# Mutating a nanobody against an Aquificales nucleotidyltransferase domain protein

Target sequence: MRLYDFEKKALKRIFEDFDGEIYIFGSRLKNDKKGGDIDIILKPKKKLFLKDILKIQAKYFLLTDTNIDIIQYDENNPFIKEVMKNAKKLDLSSL

Starting nanobody (VHH) sequence: QVQLVESGGGLVQPGGSLRLSCAASGFTLSSYDLYWVRQAPGKGPEWLSHMEAGGSYTKYTDSVKGRFTISRDNAKNTLYLQMNSLKPDDTAVYYCVAFDDFYKGEAYWGQGTQVTVSS

Backbone model:
Amino acid sequence: MRLYDFEKKALKRIFEDFDGEIYIFGSRLKNDKKGGDIDIILKPKKKLFLKDILKIQAKYFLLTDTNIDIIQYDENNPFIKEVMKNAKKLDLSSL
Amino acid sequence: QVQLVESGGGLVQPGGSLRLSCAASGFTLSSYDLYWVRQAPGKGPEWLSHMEAGGSYTKYTDSVKGRFTISRDNAKNTLYLQMNSLKPDDTAVYYCVAFDDFYKGEAYWGQGTQVTVSS
């Protein structure tokens, strides 16, 4: 999992009040050297509305000048089911 | 009756310029953190630029830095995005967003304005 220190600090800050599971997927899990946005799947205890996801993304942009991609877990979405096979759970306390 | 209305989009050739406008009613733009965000077909939202409440600081994502300029006219209660050196990859629906971190308040945005860059 490839994360710079400033990205780790930003992830801790934007999710400090989040209740649920956080997963990373996509290019940040691969060994290739291409850059890319951090790709996140959220599995919240209470379903989030679009405005809640946008506030998280806005805070990440405020802290880092870069974007974060966030999707909410949906067990009925085939893309999410496929991605979850290789997604890694993010433990904010170990960052 | 809070409202944000984006305008100024259209079809433009690569290398061209457009100025987007975002007119606010029902609240004072200068009291909010203001953003431009775009969404291209089949992609998630991309946050492009931020103007801090009060207007003292602005910032840009790398893909638009040097080409796009965020500005505000307080007398008209309107936010702008000047877009220069446009590329096909800039094709998207563009939204302005007003967000107040201090109050955990609402994010306000409009229906967006389409920008299409094609040769």
């Amino acid at each position: 999992m490839r994360l710079y220190d400033f990205e780790k600090k930003a992830l801790k800050r934007i999710f400090e009040d989040f209740d649920g599971e956080i997963y990373i997927f996509g290019s940040r899990l691969k060994n290739d050297k291409k850059g890319g946005d951090i790709d996140i799947i959220l599995k919240p205890k209470k379903k989030l509305f679009l405005k809640d996801i946008l506030k998280i993304q806005a805070k990440y942009f405020l802290l880092t000048d870069t974007n974060i991609d966030i999707i909410q877990y949906d067990e009925n979405n085939p893309f999410i089911k496929e991605v979850m096979k290789n997604a890694k759970k993010l433990d904010l306390s170990s960052l | 009756q809070v409202q944000l209305v984006e305008s100024g989009g259209g079809l433009v050739q690569p290398g061209g310029s457009l100025r987007l406008s975002c007119a606010a009613s029902g609240f004072t733009l200068s009291s909010y953190d203001l953003y431009w965000v775009r969404q291209a077909p089949g992609k998630g939202p991309e946050w492009l630029s931020h103007m801090e409440a009060g207007g003292s600081y602005t910032k840009y994502t790398d893909s638009v830095k040097g080409r796009f300029t965020i500005s505000r006219d307080n007398a008209k209660n309107t936010l702008y995005l000047q877009m220069n050196s446009l590329k096909p990859d800039d094709t998207a629906v563009y939204y302005c967003v007003a967000f107040d971190d201090f109050y955990k308040g609402e994010a306000y945005w409009g229906q967006g304005t389409q920008v299409t860059v094609s040769s």

The target is a polymerase beta nucleotidyltransferase domain-containing protein from Aquificales. The site is mostly helical, with nonpolar Leu54, Ala58, Phe61, Leu62 and Leu63 among polar or charged Arg13, Lys51, Lys55, Gln57 and Lys59. Target loops add Glu16, Asp65 and Asn67.

Nothing is measured in a lab: every structure and effect is a computational prediction. Each round mutates the template, meaning the best design so far. Numbering runs sequentially along each chain and follows no antibody scheme.

## CDR3 and CDR1 against the helical face

Round 1 mutates lysine 104 to glutamine in the binder's CDR3, where the lysine only grazes target Lys55. Predicted binding after the mutation is about the same, so the template stays. Gln104 grazes the same residue, suggesting that the charge at this peripheral position matters little.

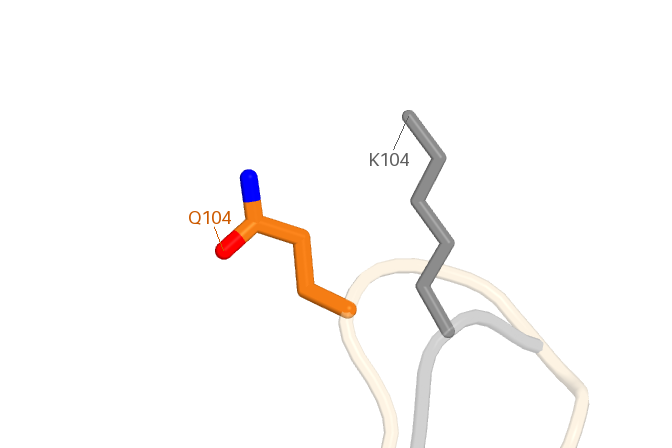
Lysine 104 to glutamine, with the old side chain gray and the new one orange; target residues, blue in close-ups, are too distant to appear here. Throughout, dashed lines are the polar contacts of just the one model drawn; a bond that most other predictions lack is treated as absent in the text.

Round 2 mutates tyrosine 35 to arginine in CDR1. The tyrosine rests against target Phe61. The variant is predicted to associate far less readily than the template and is dropped. No reliable pose emerges, but a flexible, charged side chain is plausibly a poor substitute for a ring beside phenylalanine.

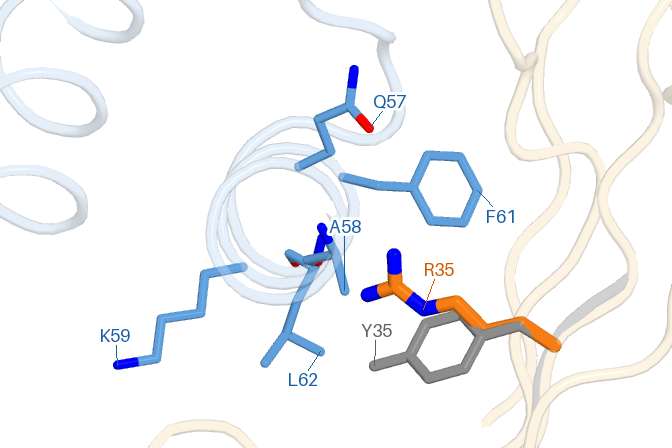
Tyrosine 35 to arginine, overlaid on the template's pose, with target Gln57, Ala58, Lys59, Phe61 and Leu62.

Round 3 mutates phenylalanine 99 to valine in CDR3, replacing a ring that lies against target Lys55. The predicted effect is weaker binding, and the template is unchanged. The variant cannot be placed on the target with confidence. Valine may be too small to fill the space between the loop and the helix.

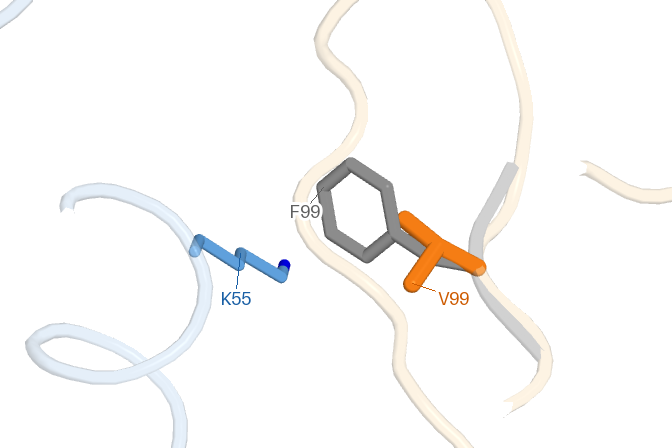
Phenylalanine 99 to valine, overlaid on the template's pose, with target Lys55.

Round 4 mutates phenylalanine 99 to asparagine, again replacing the ring beside target Lys55. Binding after this mutation is predicted to be weaker, so Phe99 stays. There is no dependable pose to inspect, though a small polar amide probably suits this position less than a sizeable hydrocarbon does.

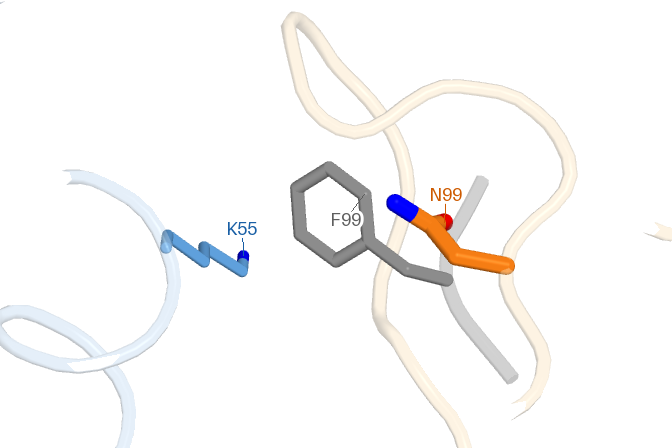
Phenylalanine 99 to asparagine, with target Lys55.

## CDR3 along target residues 51 to 62

Round 5 mutates alanine 107 to leucine in CDR3. The alanine has no consistent contact with the target. The variant is predicted to associate more readily and becomes the template.

Leu107 packs against target Leu54 and Lys55, and its backbone hydrogen bonds to target Lys51. Elsewhere, binder His50 gains contact with target Leu62, and binder Thr61 with target Phe61. Leucine probably reaches a nonpolar patch that alanine cannot, formed by the target's leucine and the hydrocarbon stem of its lysine.

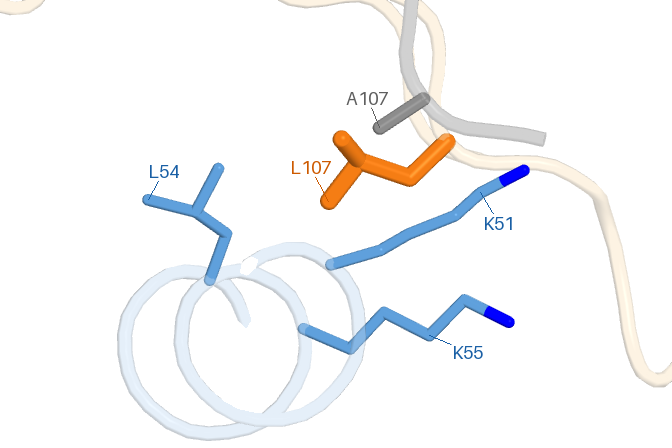
Alanine 107 to leucine, with target Lys51, Leu54 and Lys55.

Round 6 mutates aspartate 101 to leucine and phenylalanine 102 to tyrosine. The original CDR3 residues lightly brush target Lys59 and Arg13, respectively. The expected effect is weaker binding, and neither mutation is kept. Leu101 meets target Lys59 and Leu62, Tyr102 grazes that same leucine, and binder Phe99 loses its contact with target Lys59. Removing a negative charge near lysine may be costly, but the two mutations cannot be separated here.

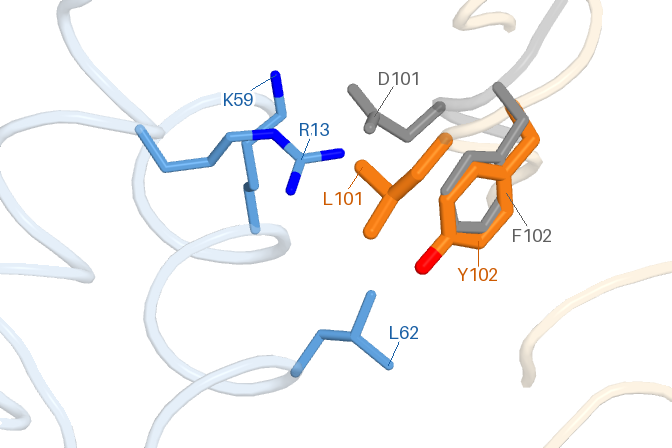
Aspartate 101 to leucine and phenylalanine 102 to tyrosine, with target Arg13, Lys59 and Leu62.

Round 7 mutates phenylalanine 99 to asparagine and glycine 105 to lysine. In this template, Phe99 lies against target Lys55, Ala58 and Lys59, while Gly105 just reaches Lys55. Predicted binding after the pair is far weaker, and both are discarded.

Asn99 holds no steady contact, and Lys105 only grazes target Lys55. Binder Pro45 gains target Leu54, but binder Tyr35, Trp47 and His50 lose their packing with target Ala58, Asn67 and Leu62, respectively. Lost nonpolar bulk and an extra positive charge beside a lysine-rich helix could both contribute.

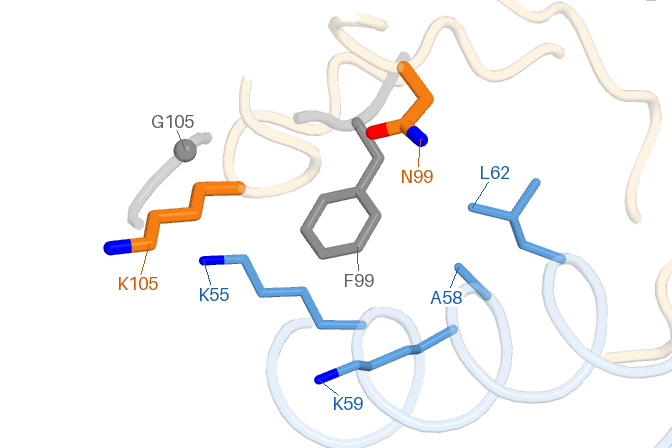
Phenylalanine 99 to asparagine and glycine 105 to lysine, with target Lys55, Ala58, Lys59 and Leu62.

Round 8 mutates aspartate 101 to isoleucine, at the position that brushes target Lys59. This variant is expected to associate less readily than the template and is set aside. Ile101 packs against target Lys59 and Leu62, and binder Pro45 against target Leu54. However, binder Leu107 loses its backbone hydrogen bond, and binder Trp47 and Phe99 lose packing with target Asn67 and Lys59, respectively. The new nonpolar contacts seem to come at the expense of the fit elsewhere.

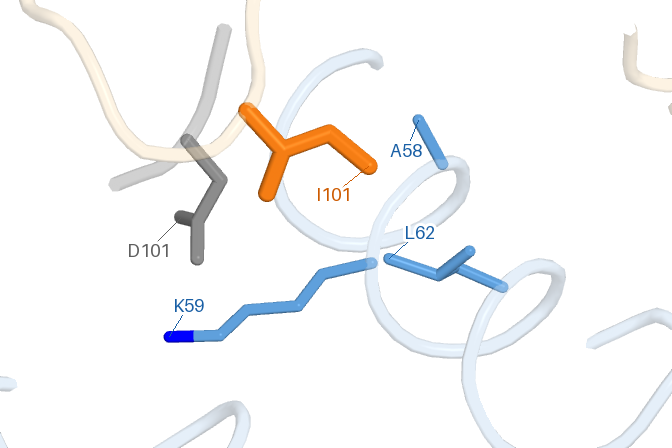
Aspartate 101 to isoleucine, with target Ala58, Lys59 and Leu62.

Round 9 mutates leucine 107 to tyrosine. The leucine sits on target Leu54 and Lys55, with a backbone hydrogen bond to Lys51. The computed effect is much weaker binding, so Leu107 stays. Tyr107 contacts target Lys55 and Ala58 instead, without that hydrogen bond, and binder Tyr35, Trp47 and Phe99 all lose some packing. The long, rigid ring probably cannot settle where leucine fits.

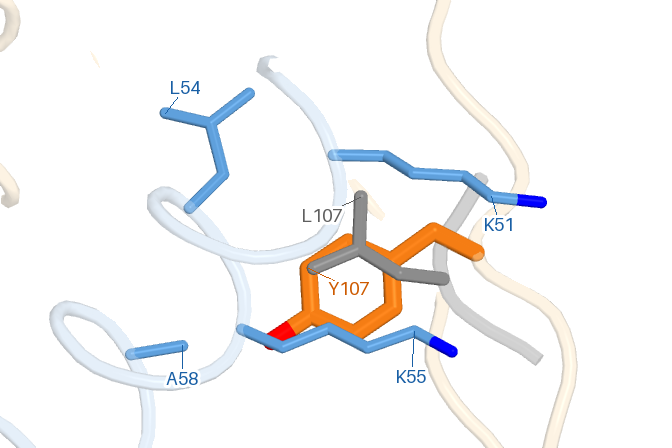
Leucine 107 to tyrosine, with target Lys51, Leu54, Lys55 and Ala58.

Round 10 mutates phenylalanine 99 to leucine, replacing the ring against target Lys55, Ala58 and Lys59. Binding after the mutation is predicted to be stronger, and Leu99 joins Leu107 in the template. The new leucine only skims target Ala58 and Lys59, while binder Phe102 gains packing with target Leu63. The benefit may be indirect: a slimmer but still substantial nonpolar side chain could let the rest of CDR3 sit closer.

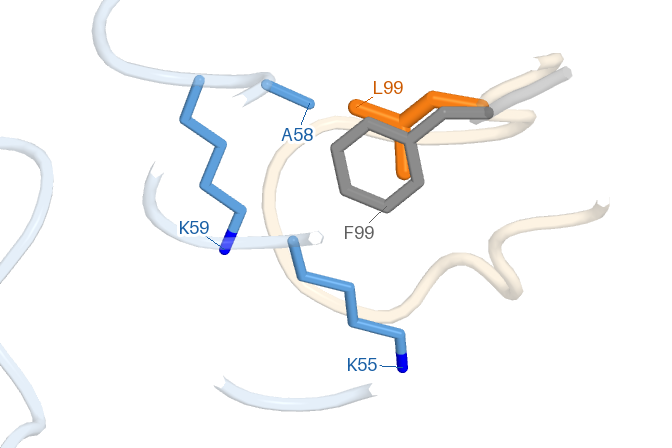
Phenylalanine 99 to leucine, with target Lys55, Ala58 and Lys59.

## The middle of CDR3

Round 11 mutates lysine 104 to aspartate. The lysine now has no stable target contact. The variant is predicted to associate about as readily as the template, which is retained. Asp104 finds no steady partner either, so even a charge reversal seems to matter little this far from the target.

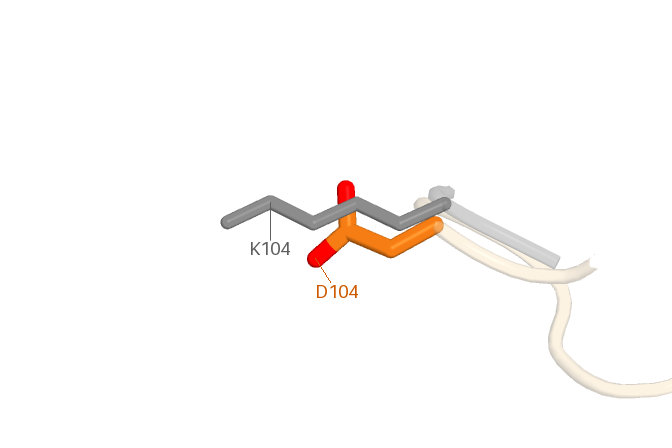
Lysine 104 to aspartate, with no target residue near enough to show.

Round 12 mutates phenylalanine 102 to leucine. The ring now nestles among target Arg13, Lys59, Leu62 and Leu63, and the residue's backbone hydrogen bonds to that lysine. The predicted effect is much weaker binding, and Phe102 stays.

Leu102 contacts target Ala58, Lys59 and Leu62 but gives up Arg13, Leu63 and the hydrogen bond. Binder Asp33 and Trp47 lose packing with target Leu62 and Asn67, respectively, and binder Tyr35 loses its hydrogen bond to the backbone of target Ala58. New contacts from framework Pro45 and Trp109 apparently do not compensate. Leucine probably lacks the reach and flat surface needed to span this patch.

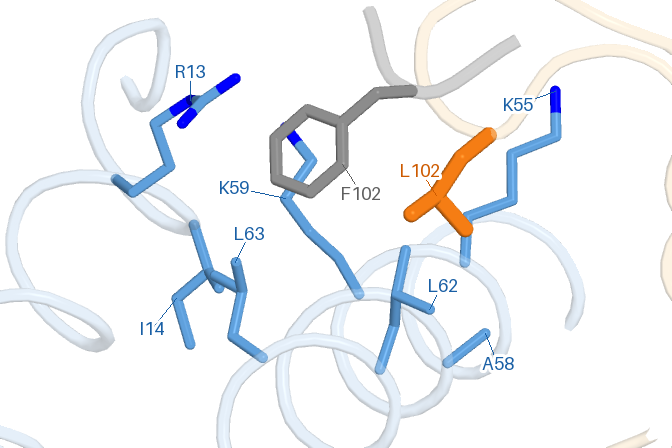
Phenylalanine 102 to leucine, with target residues including Arg13, Ala58, Lys59, Leu62 and Leu63.

Round 13 mutates leucine 99 to phenylalanine and phenylalanine 102 to isoleucine. Leu99 skims target Ala58 and Lys59, and Phe102 spans the patch around target Leu63. Predicted binding after the pair is weaker, so neither is kept. Phe99 packs against target Lys55 and Ala58, and binder Asp101 gains a salt bridge to target Lys59, but Ile102 makes no lasting contact. A ring at 99 apparently cannot stand in for one at 102, although either mutation may contribute to the loss.

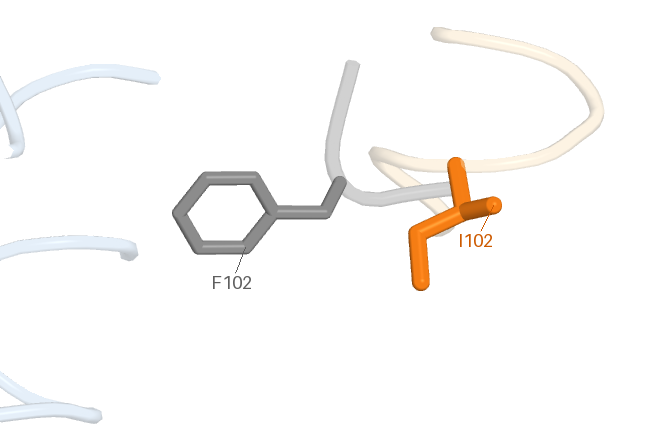
Phenylalanine 102 to isoleucine, with the template overlaid on the new pose and no target residue near enough to show.

Round 14 mutates tyrosine 103 to tryptophan. The tyrosine lightly touches target Arg13, Glu16 and Lys59. The variant is expected to associate less readily than the template and is dropped. Trp103 packs against target Lys59 and binder Trp109 reaches target Leu50, but binder Asp33, Tyr35 and Trp47 lose the same contacts as in round 12. The larger ring may nudge the nanobody out of position.

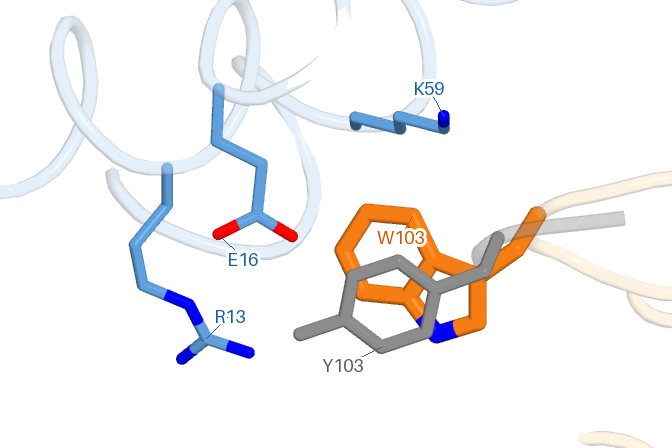
Tyrosine 103 to tryptophan, with target Arg13, Glu16 and Lys59.

## CDR2 and CDR3 around the end of the target helix

Round 15 mutates the binder's lysine 59 to aspartate in CDR2. This lysine lies against target Asp65 and forms a salt bridge with it. The expected effect is far weaker binding, so the lysine stays. No trustworthy pose is available, but replacing an attractive charge pair with two negative charges is a plausible cause.

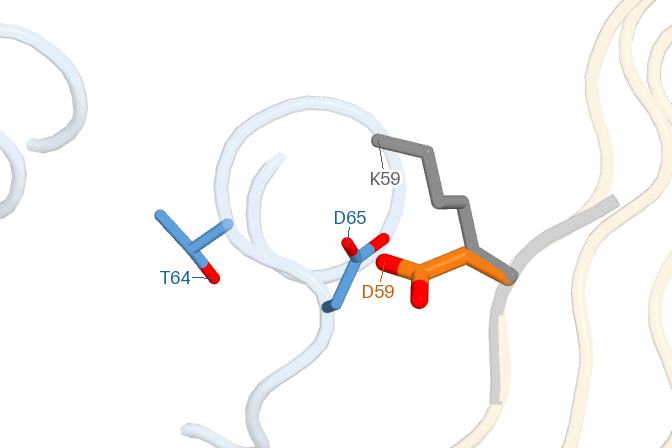
Binder lysine 59 to aspartate, overlaid on the template's pose, with target Thr64 and Asp65.

Round 16 mutates phenylalanine 102 to methionine and tyrosine 103 to leucine. Phe102 contacts target Arg13, Lys59, Leu62 and Leu63, while Tyr103 brushes target Arg13, Glu16 and Lys59. Binding after the pair is predicted to be far weaker, and the template stands. Met102 meets target Ala58, Lys59 and Leu62, and Leu103 only grazes that lysine. Binder Asp33, Tyr35 and Trp47 again lose contacts. The resemblance to round 12 suggests a cost from losing the ring at 102, though neither mutation is isolated.

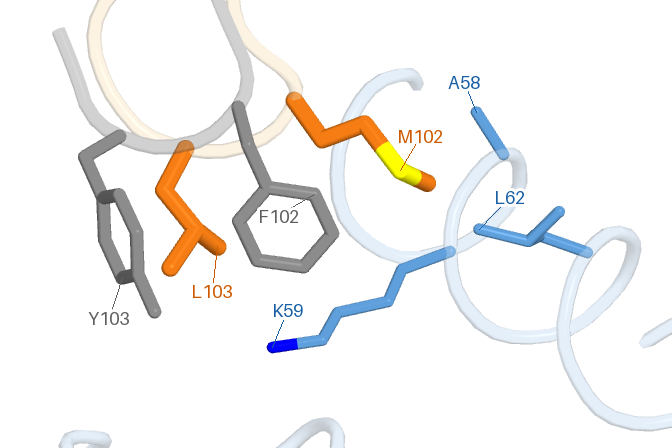
Phenylalanine 102 to methionine and tyrosine 103 to leucine, with the template overlaid on the new pose beside target Ala58, Lys59 and Leu62.

Round 17 mutates glycine 55 to serine in CDR2 and aspartate 100 to glutamate in CDR3. Neither original residue touches the target consistently. The variant is predicted to associate more readily, and both mutations enter the template. Ser55 and Glu100 also lack steady contacts, but binder Tyr103 gains a hydrogen bond to target Arg13. A change in loop shape could be responsible, though the contacts do not reveal how or through which mutation.

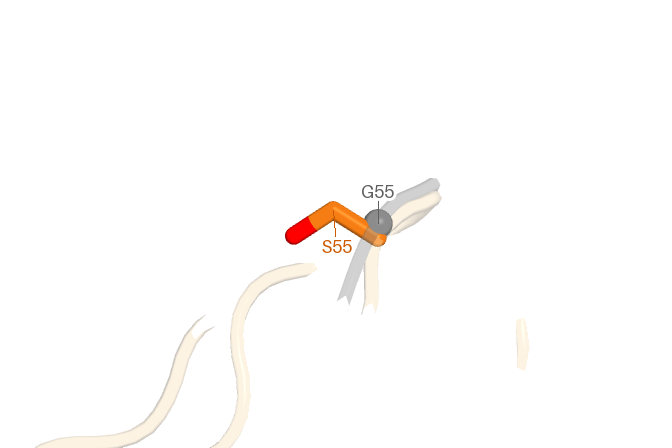
Binder glycine 55 to serine, with no target residue near enough to show.

Round 18 mutates phenylalanine 102 to valine. The phenylalanine still sits among target Arg13, Lys59, Leu62 and Leu63. The modelled effect is much weaker binding, and the mutation is discarded. Val102 retains only target Leu62. Binder Tyr103 gains packing with target Lys59, but binder Asp33 and His50 lose target Leu62, and binder Tyr35 loses its hydrogen bond. Valine appears too short to cover the patch.

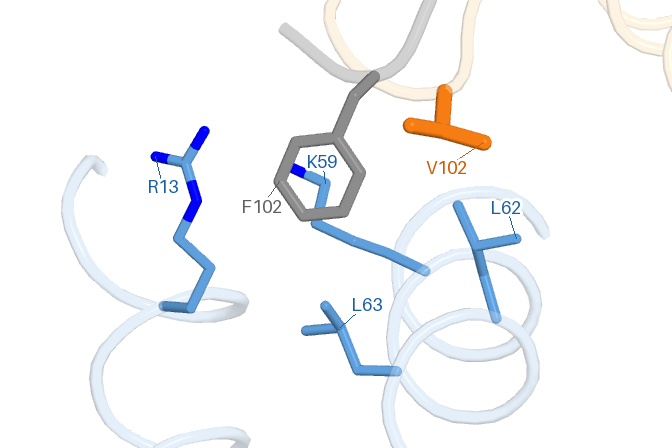
Phenylalanine 102 to valine, with target Arg13, Lys59, Leu62 and Leu63.

Round 19 mutates leucine 99 to isoleucine. The leucine makes glancing contact with target Lys55, Ala58 and Lys59. Predicted binding after the mutation is about the same, so Leu99 stays. Ile99 grazes target Lys55 and Ala58. Other contacts trade places: for example, binder Thr61 gains a hydrogen bond to the backbone of target Asp65, while binder Tyr35 loses its bond to target Ala58. These equally sized side chains seem to fill the space comparably.

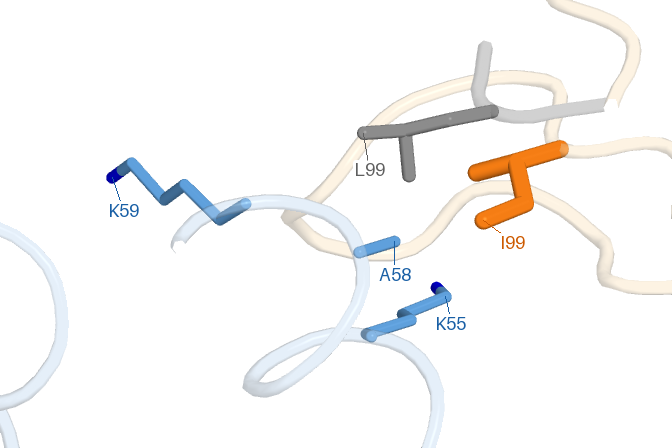
Leucine 99 to isoleucine, with target Lys55, Ala58 and Lys59.

## The whole interface

The best design is the template from round 17, which is predicted to bind far more strongly than the start and has a confidently modelled interface. It carries glycine 55 to serine, phenylalanine 99 to leucine, aspartate 100 to glutamate and alanine 107 to leucine.

Final sequence: QVQLVESGGGLVQPGGSLRLSCAASGFTLSSYDLYWVRQAPGKGPEWLSHMEAGSSYTKYTDSVKGRFTISRDNAKNTLYLQMNSLKPDDTAVYYCVALEDFYKGELYWGQGTQVTVSS

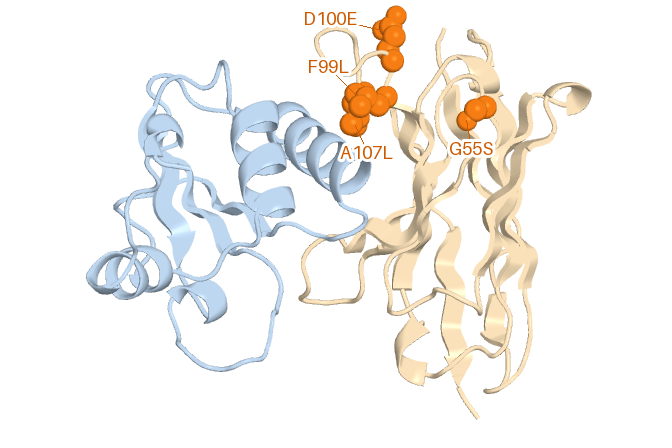
The final complex, with the target pale blue, the binder pale orange and side chains that differ from the start as orange spheres.

The predictions favor a binder that covers the target's nonpolar helical face with side chains of matching shape. Binder Tyr35, His50 and framework Trp47 gather around target Phe61, while binder Leu107 and Trp109 cover target Leu54. Of these, only positions 35 and 107 are tested, favoring tyrosine over arginine at 35 and leucine over alanine or tyrosine at 107. Position 102 favors phenylalanine, which spans target Arg13, Lys59, Leu62 and Leu63. Position 99 favors a medium-sized nonpolar residue, leucine or isoleucine.

Around that core, the modelled interface pairs binder Lys59 with target Asp65, binder Tyr103 with target Arg13, and the untested binder Glu106 with target Lys51. Binder Ser55 and Glu100 are supported only as a pair, and position 104 tolerates either charge. The predictions argue against an acid at binder position 59, valine or asparagine at 99, a bulky aliphatic residue at 101, loss of the ring at 102, and tryptophan at 103. They tend to favor added packing only where the rest of the interface stays in place.